# Shaping a nanobody against a DsrE family protein

The target is a DsrE family protein from Sporomusaceae, or possibly one domain of it. The site consists of two helical stretches and a short loop, where hydrophobic side chains lie among charged ones.

Target sequence: MLKAVLHVDEPIKWQLTLANTENLIADVGLENVTLEIIANAAAVKIFGSTESEVASVIEKMKELSNHNVKIIACRNALRANAINEDTLPSYITVVPAGITRIIKKQSEGYSYVKP

Starting binder, a 124-residue nanobody: QVQLQESGGGLVQAGGSLRLSCAASGRTFSLSGMGWFRQAPGKEREFVAAVFLSLGFTYYADSVKGRFTISRDNAKNTVFLQMNSLKPEDTAVYYCAGQSELRAIYSEENYDYWGKGTQVTVSS

In silico complex, binder last:
Amino acid sequence: MLKAVLHVDEPIKWQLTLANTENLIADVGLENVTLEIIANAAAVKIFGSTESEVASVIEKMKELSNHNVKIIACRNALRANAINEDTLPSYITVVPAGITRIIKKQSEGYSYVKP
Amino acid sequence: QVQLQESGGGLVQAGGSLRLSCAASGRTFSLSGMGWFRQAPGKEREFVAAVFLSLGFTYYADSVKGRFTISRDNAKNTVFLQMNSLKPEDTAVYYCAGQSELRAIYSEENYDYWGKGTQVTVSS
């Protein structure tokens, strides 16, 4: 069982992060991995955007969440970017501090991946 | 259950093009990925191309990269295989395959649903 936390801290990295996730799934299958995607810093701006390219990323997040991939947003980052967490898709988990979650997951044996 | 039906096969001259279609019916909302495999006479069935239907990334066998393109319709119930620059070694029965989980895509054992196949013959 592979365990990984993927860290997204810039909006431009969402596409690469999703590509890495898809390639991992294509190679080993989602039944053989436990995945979390953690967004902090400016990466959370994707949740406040209305651009059409963002819609495709959000749809991919929804599909991954339907298959038990946890998608996590940092509350401190949401506040810093004036994004109300009540407007996020219901499948997004909000944690007080993204960095704390990243450290805790590594202590639980998750591999850290920053695309 | 999901049923898969291929179409678009036939005879074509080397260098030509064909477009295969695979229509999914039944409980199609449960499909997470679809792909194409092929089997030439006397050979084992091999991976050609696949796509995760909602995620959208496409994957290809090395032997077809740059010549074949897999795509899907907006409803994600049909996948297509555009085959360009066809060679005699592309001659095979082409099978559509589907999986209901996000499983590894390269091995046939990870696919739960299979079409009956469509013959593609490339003449030299």

All structures and outcomes here are computational predictions, untested by experiment. Residues are numbered sequentially along each chain, not by an antibody scheme. Every trial edits the best binder so far, called the template, and is compared with it.

## The CDR2 and CDR3 contacts

Problem 1. Binder L102, in CDR3, packs against target I25, L30 and H67 and shares a backbone hydrogen bond with L30. How does L102I affect the predicted favourability of binding?

Solution. It is essentially unaffected, and the template stays. I102 loses I25 but keeps the other contacts, while CDR2 trades some contacts for others. The similarly sized hydrophobic side chain seems an adequate substitute.

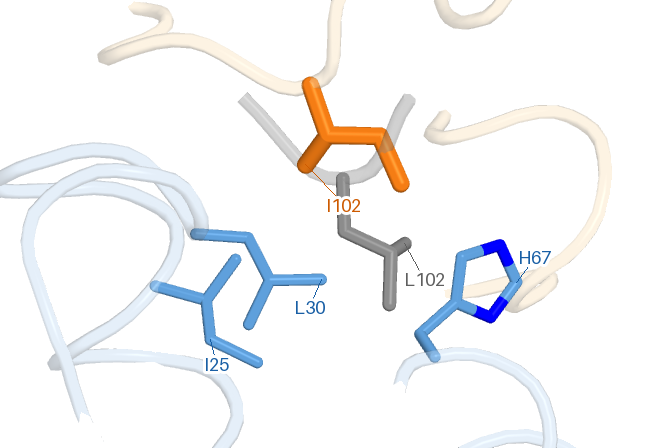
L102I beside target I25, L30 and H67, with the old side chain gray, the new one orange and target residues blue. Only one of the repeated predictions is pictured each time, with dashes for its possible hydrogen bonds; the text counts only contacts that most of the models share.

Problem 2. Binder F57, in CDR2, lies against target A19 and E22, its backbone hydrogen-bonding to E22. L102 rests on the target's L30 region, which R103 only grazes. Up, down or flat: where does F57Q+L102Y+R103N send predicted binding?

Solution. Far down. No reliable bound arrangement emerges. Tyrosine may be too bulky at 102, but the edits cannot be judged separately.

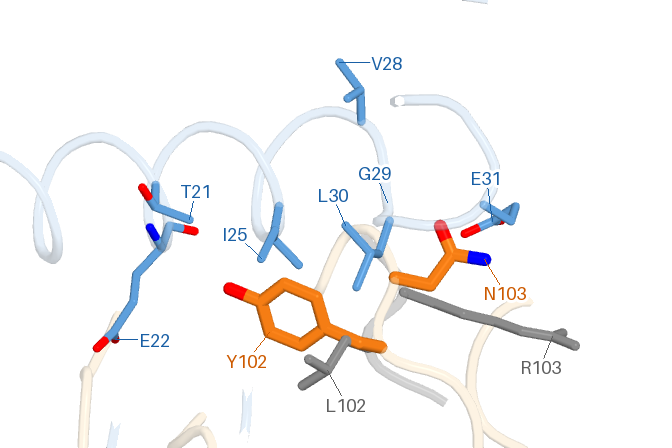
L102Y and R103N, overlaid on the template's pose, near target I25, L30 and E31.

Problem 3. Binder F52 (CDR2) covers target I25 and A26. Y59 (CDR2) hydrogen-bonds to target N23 and the E22 backbone, and both it and Y106 (CDR3) lean on A26. Rate F52E+Y59H+Y106D for its expected effect on binding.

Solution. Very harmful, most likely. The variant cannot be placed with confidence. Together the edits swap the aromatic cover of a hydrophobic patch for polar groups, and the new acids may be repelled by target E22 and D27.

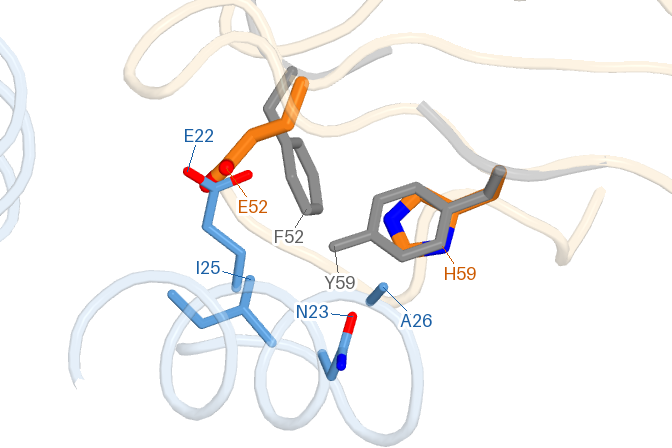
F52E and Y59H, superimposed on the template's pose, with target E22, N23, I25 and A26.

Problem 4. Binder L55, in CDR2, nestles among target E22, K60, E63 and L64, with a hydrogen bond from its backbone to K60. How would modelled binding shift with L55P?

Solution. It would likely weaken. P55 only skims E22, K60 and E63, and binder S54 loses E63, although Y106 gains target D27. Proline is probably too short and rigid to fill leucine's space between the helices.

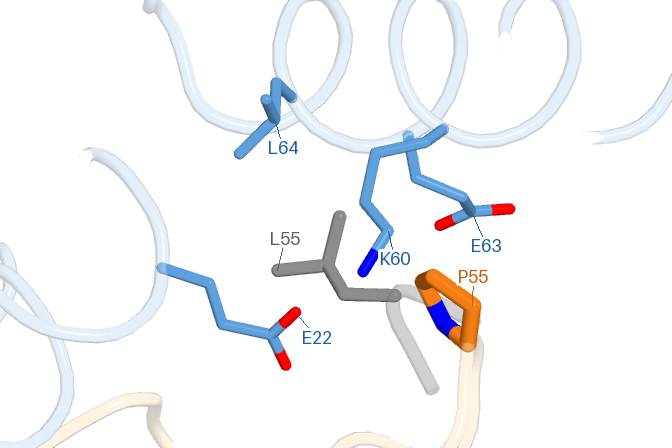
L55P among target E22, K60, E63 and L64.

Problem 5. Binder Y59 bonds to target E22 and N23, Y106 touches A26, and R103 sits loosely by the target loop. Does Y59N+R103S+Y106W weaken predicted binding?

Solution. Yes, greatly, leaving no dependable pose. Asparagine may be too short to make tyrosine's hydrogen bonds, though the other edits could contribute. The starting binder remains the template.

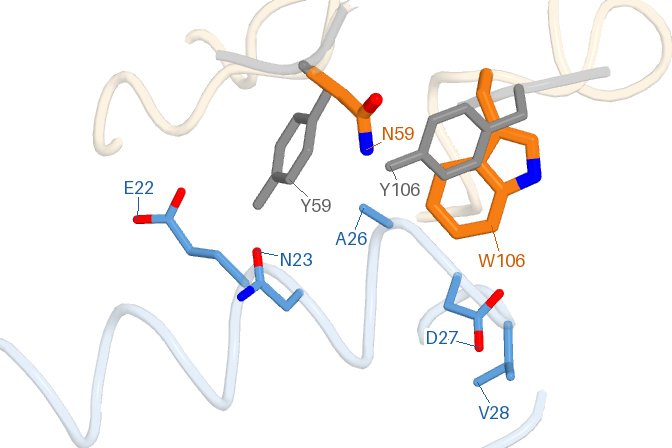
Y59N and Y106W, laid over the template's pose, near target E22, N23, A26 and D27.

## The rim of the interface

Problem 6. Binder S32, in CDR1, brushes target E63 and H67. F57 lies on target A19 and E22, and R103 has only a fleeting hold on the loop. How does S32T+F57Y+R103Q affect the computed favourability of binding?

Solution. It goes up, and this variant becomes the template. Y57 keeps phenylalanine's contacts, T32 and Q103 remain peripheral, and Y106 gains packing on target D27. These small differences do not clearly explain the gain or single out an edit.

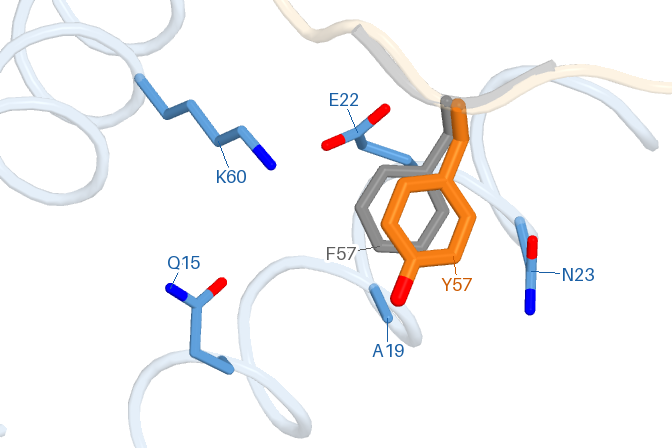
F57Y with target A19, E22 and N23.

Problem 7. In CDR3, E101 grazes target L30, and Q103 grazes I25, G29 and E31. Binder I105 packs on target A26 and pairs with its backbone. Up, down or flat: what is predicted for binding with E101S+Q103R+I105V?

Solution. Up, and all three edits carry forward. R103 forms a salt bridge with target E31, V105 preserves the A26 contacts, and S101 makes no lasting contact. The charge pair is a plausible contributor. The starting binder had R103 without this bridge, so context matters: removing nearby E101 may free the arginine.

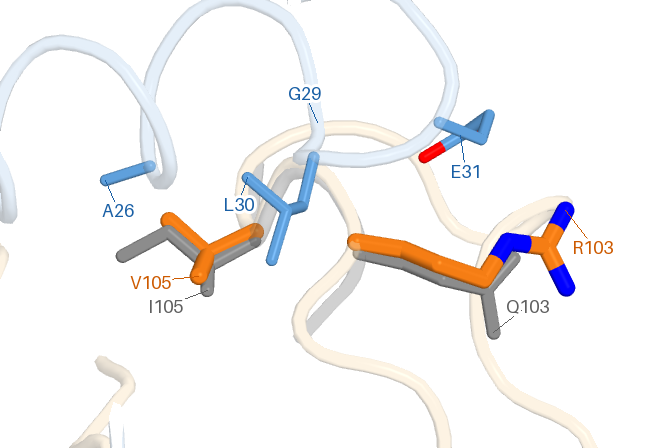
Q103R and I105V beside target A26, G29, L30 and E31.

Problem 8. Binder G56, in CDR2, hardly meets target E22. Rate G56R for its expected effect on binding.

Solution. Harmful, most likely, so the template stays. R56 is just as marginal to E22 and forms no salt bridge. The contacts do not explain the loss; perhaps the loop needs glycine's backbone freedom.

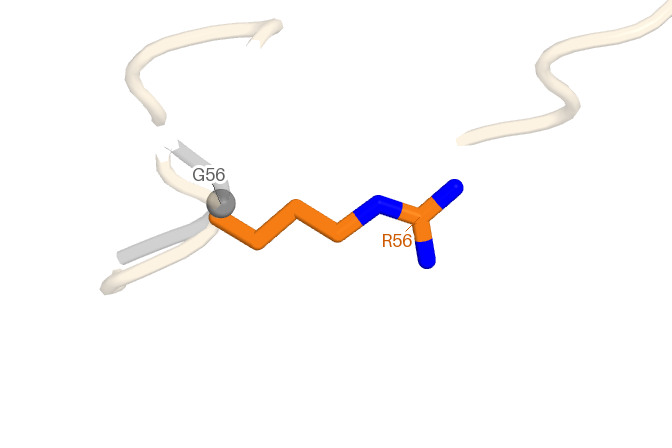
G56R, with no target residue near enough to be drawn.

## The helical face and the adjoining loop

Problem 9. Binder F52 lays its ring over target I25 and A26. How would modelled binding shift with F52N?

Solution. It would likely weaken sharply. N52 hydrogen-bonds to target E22 but abandons the hydrophobic patch. Nearby, binder L55 loses target L64, and the backbone-mediated bonds linking Y57 and Y59 to target E22 disappear. New polar contacts, including binder S54 to target E63, apparently cannot replace a ring that both buries the patch and positions CDR2.

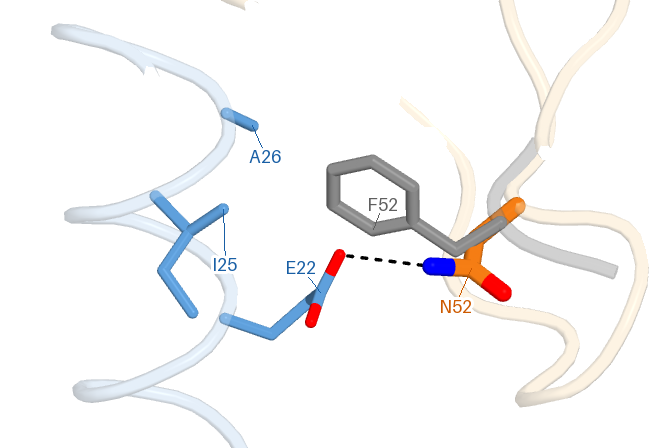
F52N with target E22, I25 and A26.

Problem 10. Binder T32 lightly touches target E63 and H67, F52 covers I25 and A26, and L55 packs on E22, K60, E63 and L64. Does T32A+F52Y+L55W weaken predicted binding?

Solution. Yes, severely. Y52 keeps its packing and bonds to the target's I25 backbone. W55 bonds to target E22 and packs on E22, I25 and L64, but gives up K60 and E63. A32 has no steady contact, and Y59 loses its bond to target N23. The larger side chains may push CDR2 out of position despite the added hydrogen bonds.

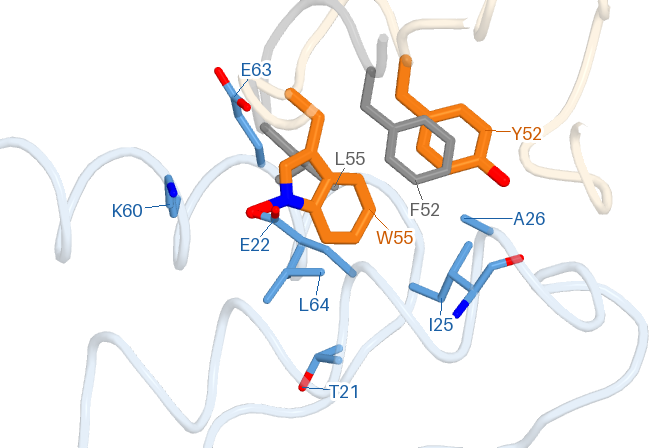
F52Y and L55W among target E22, I25, A26, K60, E63 and L64.

Problem 11. Binder L55 spans the target helices, S101 has no persistent contact, and V105 packs and bonds with target A26. How does L55S+S101D+V105A affect the predicted favourability of binding?

Solution. It drops steeply, and no trustworthy complex is found. Shrinking positions 55 and 105 probably removes hydrophobic burial, while D101 returns negative charge to a binder facing an acidic site. Their separate effects are unknown.

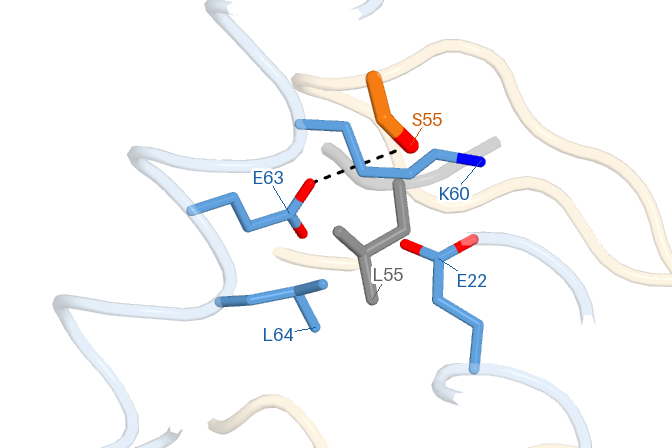
L55S with target E22, K60, E63 and L64.

Problem 12. Binder Y57 contacts target A19 and E22, L102 contacts L30 and H67, and Y106 contacts A26 and D27. Up, down or flat: where does Y57F+L102G+Y106N send computed binding?

Solution. Far down, with the binder's placement uncertain. F57 was compatible with the starting interface, so suspicion falls more on the lost CDR3 packing at 102 and 106.

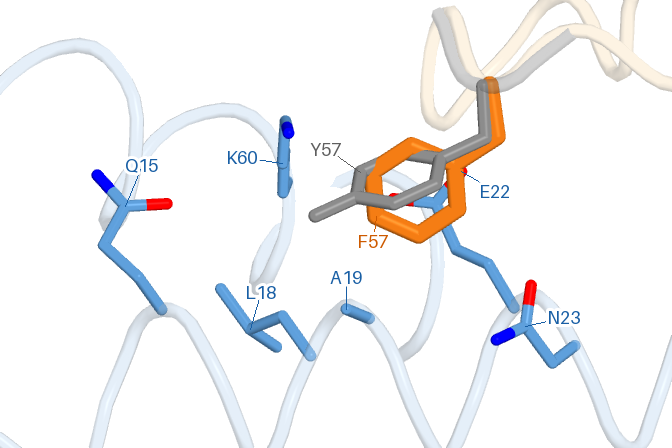
Y57F, overlaid on the template's pose, near target A19, E22 and N23.

Problem 13. Binder L55 sits between target E22 and L64, S101 is largely clear of the target, and V105 rests on target A26. Rate L55F+S101Y+V105A for its expected effect on binding.

Solution. Very harmful, most likely. No convincing pose results. A rigid ring may fit poorly at 55, but V105A also appeared in trial 11, and Y101 adds bulk to CDR3, so the cause is unresolved.

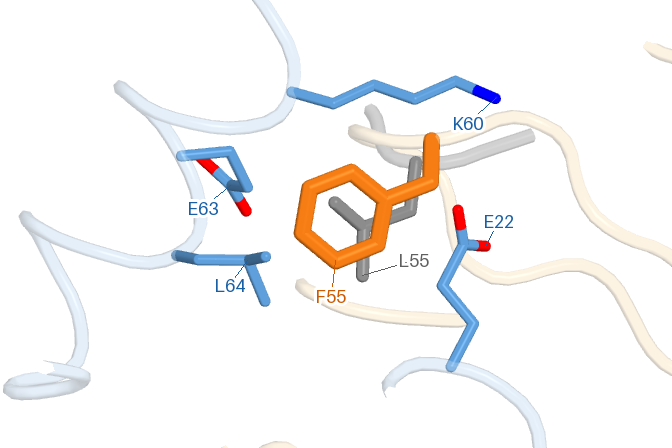
L55F, superimposed on the template's pose, among target E22, K60, E63 and L64.

Problem 14. Along CDR3, L102 holds target L30 and H67, A104 touches V28, and V105 holds A26. How would modelled binding shift with L102G+A104V+V105F?

Solution. It would likely weaken drastically, as no bound arrangement is well supported. Glycine removes packing and loosens the loop, while the larger neighbours may crowd the target. Either could disrupt the backbone hydrogen bonds to target A26 and L30.

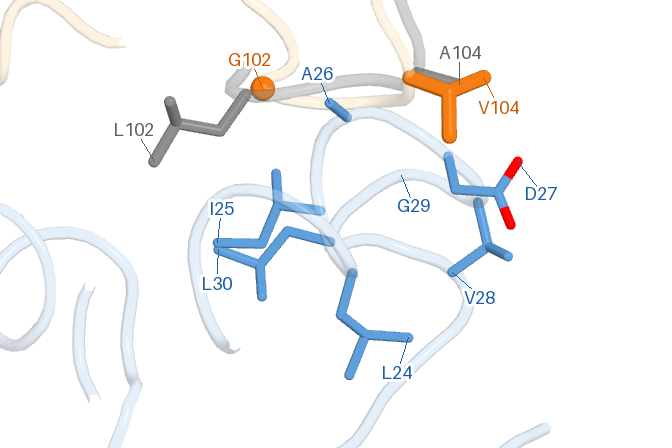
L102G and A104V, laid over the template's pose, near target I25, V28 and L30.

## CDR2 around target E22

Problem 15. Binder Y57 packs on target A19 and E22, and its backbone hydrogen-bonds to E22. Does Y57S weaken predicted binding?

Solution. No, it strengthens it, and Y57S joins the template. S57 gives up A19 and the backbone bond, but still packs on E22 and now bonds to it through its side chain. A small hydroxyl-bearing residue seems to suit this glutamate better than a large ring does.

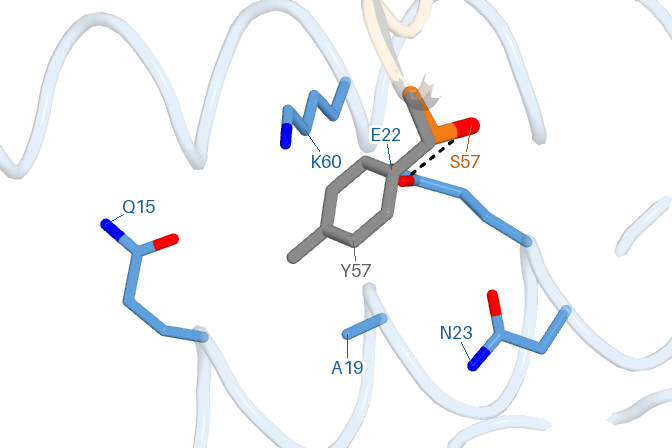
Y57S with target A19, E22 and N23.

Problem 16. Binder L55 packs between the target helices and bonds to K60, S57 bonds to E22, and Y59 bonds to N23 and the E22 backbone. How does L55Y+S57P+Y59L affect the computed favourability of binding?

Solution. It falls a long way. Y55 keeps target K60 and reaches E59, but leaves E22, E63 and L64. P57 and L59 retain packing on target E22 and A26, respectively, without hydrogen bonds, and Y106 loses A26. Binder L53 and S54 make new contacts with target E63, which apparently cannot offset the dismantled network around E22.

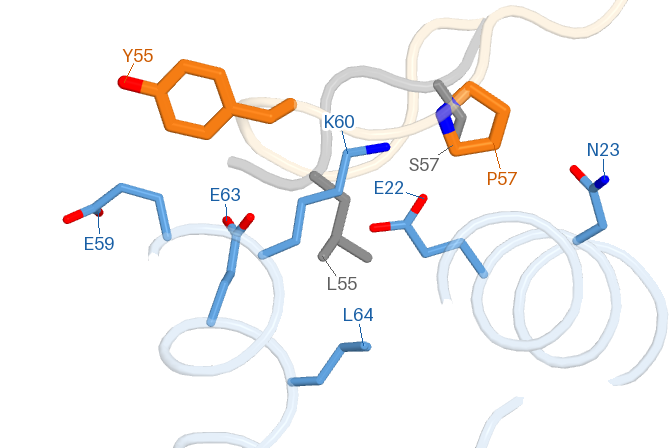
L55Y and S57P among target E22, E59, K60, E63 and L64.

## What this target wants

The best design comes from trial 15 and differs from the start by S32T+F57S+E101S+I105V. It is predicted to bind far better than the starting nanobody, with a confidently modelled interface.

Final sequence: QVQLQESGGGLVQAGGSLRLSCAASGRTFSLTGMGWFRQAPGKEREFVAAVFLSLGSTYYADSVKGRFTISRDNAKNTVFLQMNSLKPEDTAVYYCAGQSSLRAVYSEENYDYWGKGTQVTVSS

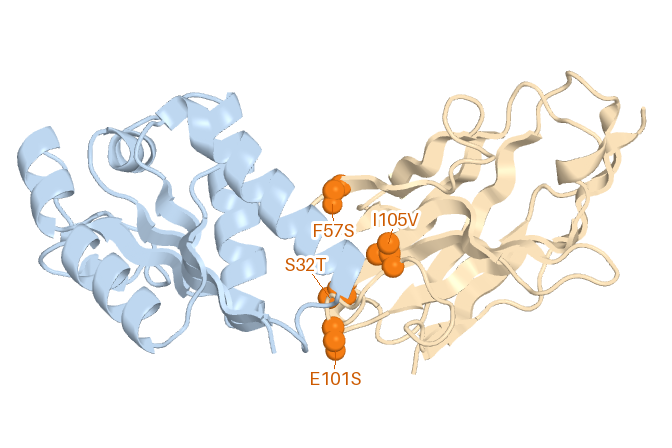
The final complex, with the target pale blue, the binder pale orange and side chains that differ from the start shown as orange spheres.

In CDR2, the predictions favor hydrophobic packing bordered by well-placed hydrogen bonds. F52 covers target I25 and A26, and L55 fits between the helices, reaching L64. Beside them, a small polar S57 bonds to target E22, and Y59 reaches N23 and the E22 backbone.

In CDR3, they favor leucine or isoleucine at 102 against target L30 and H67, and valine or isoleucine at 105 on A26, both making backbone hydrogen bonds. The best design also has a small A104 against target V28, an aromatic Y106 over A26 and D27, and R103 paired with E31 alongside a neutral residue at 101.

The predictions argue most directly against asparagine at 52, proline at 55 and arginine at 56. Evidence from combined edits also discourages resizing L55, removing the side chain at 102, and replacing Y59 or Y106. Added hydrogen bonds are not expected to help when they cost the packing that seats the loops.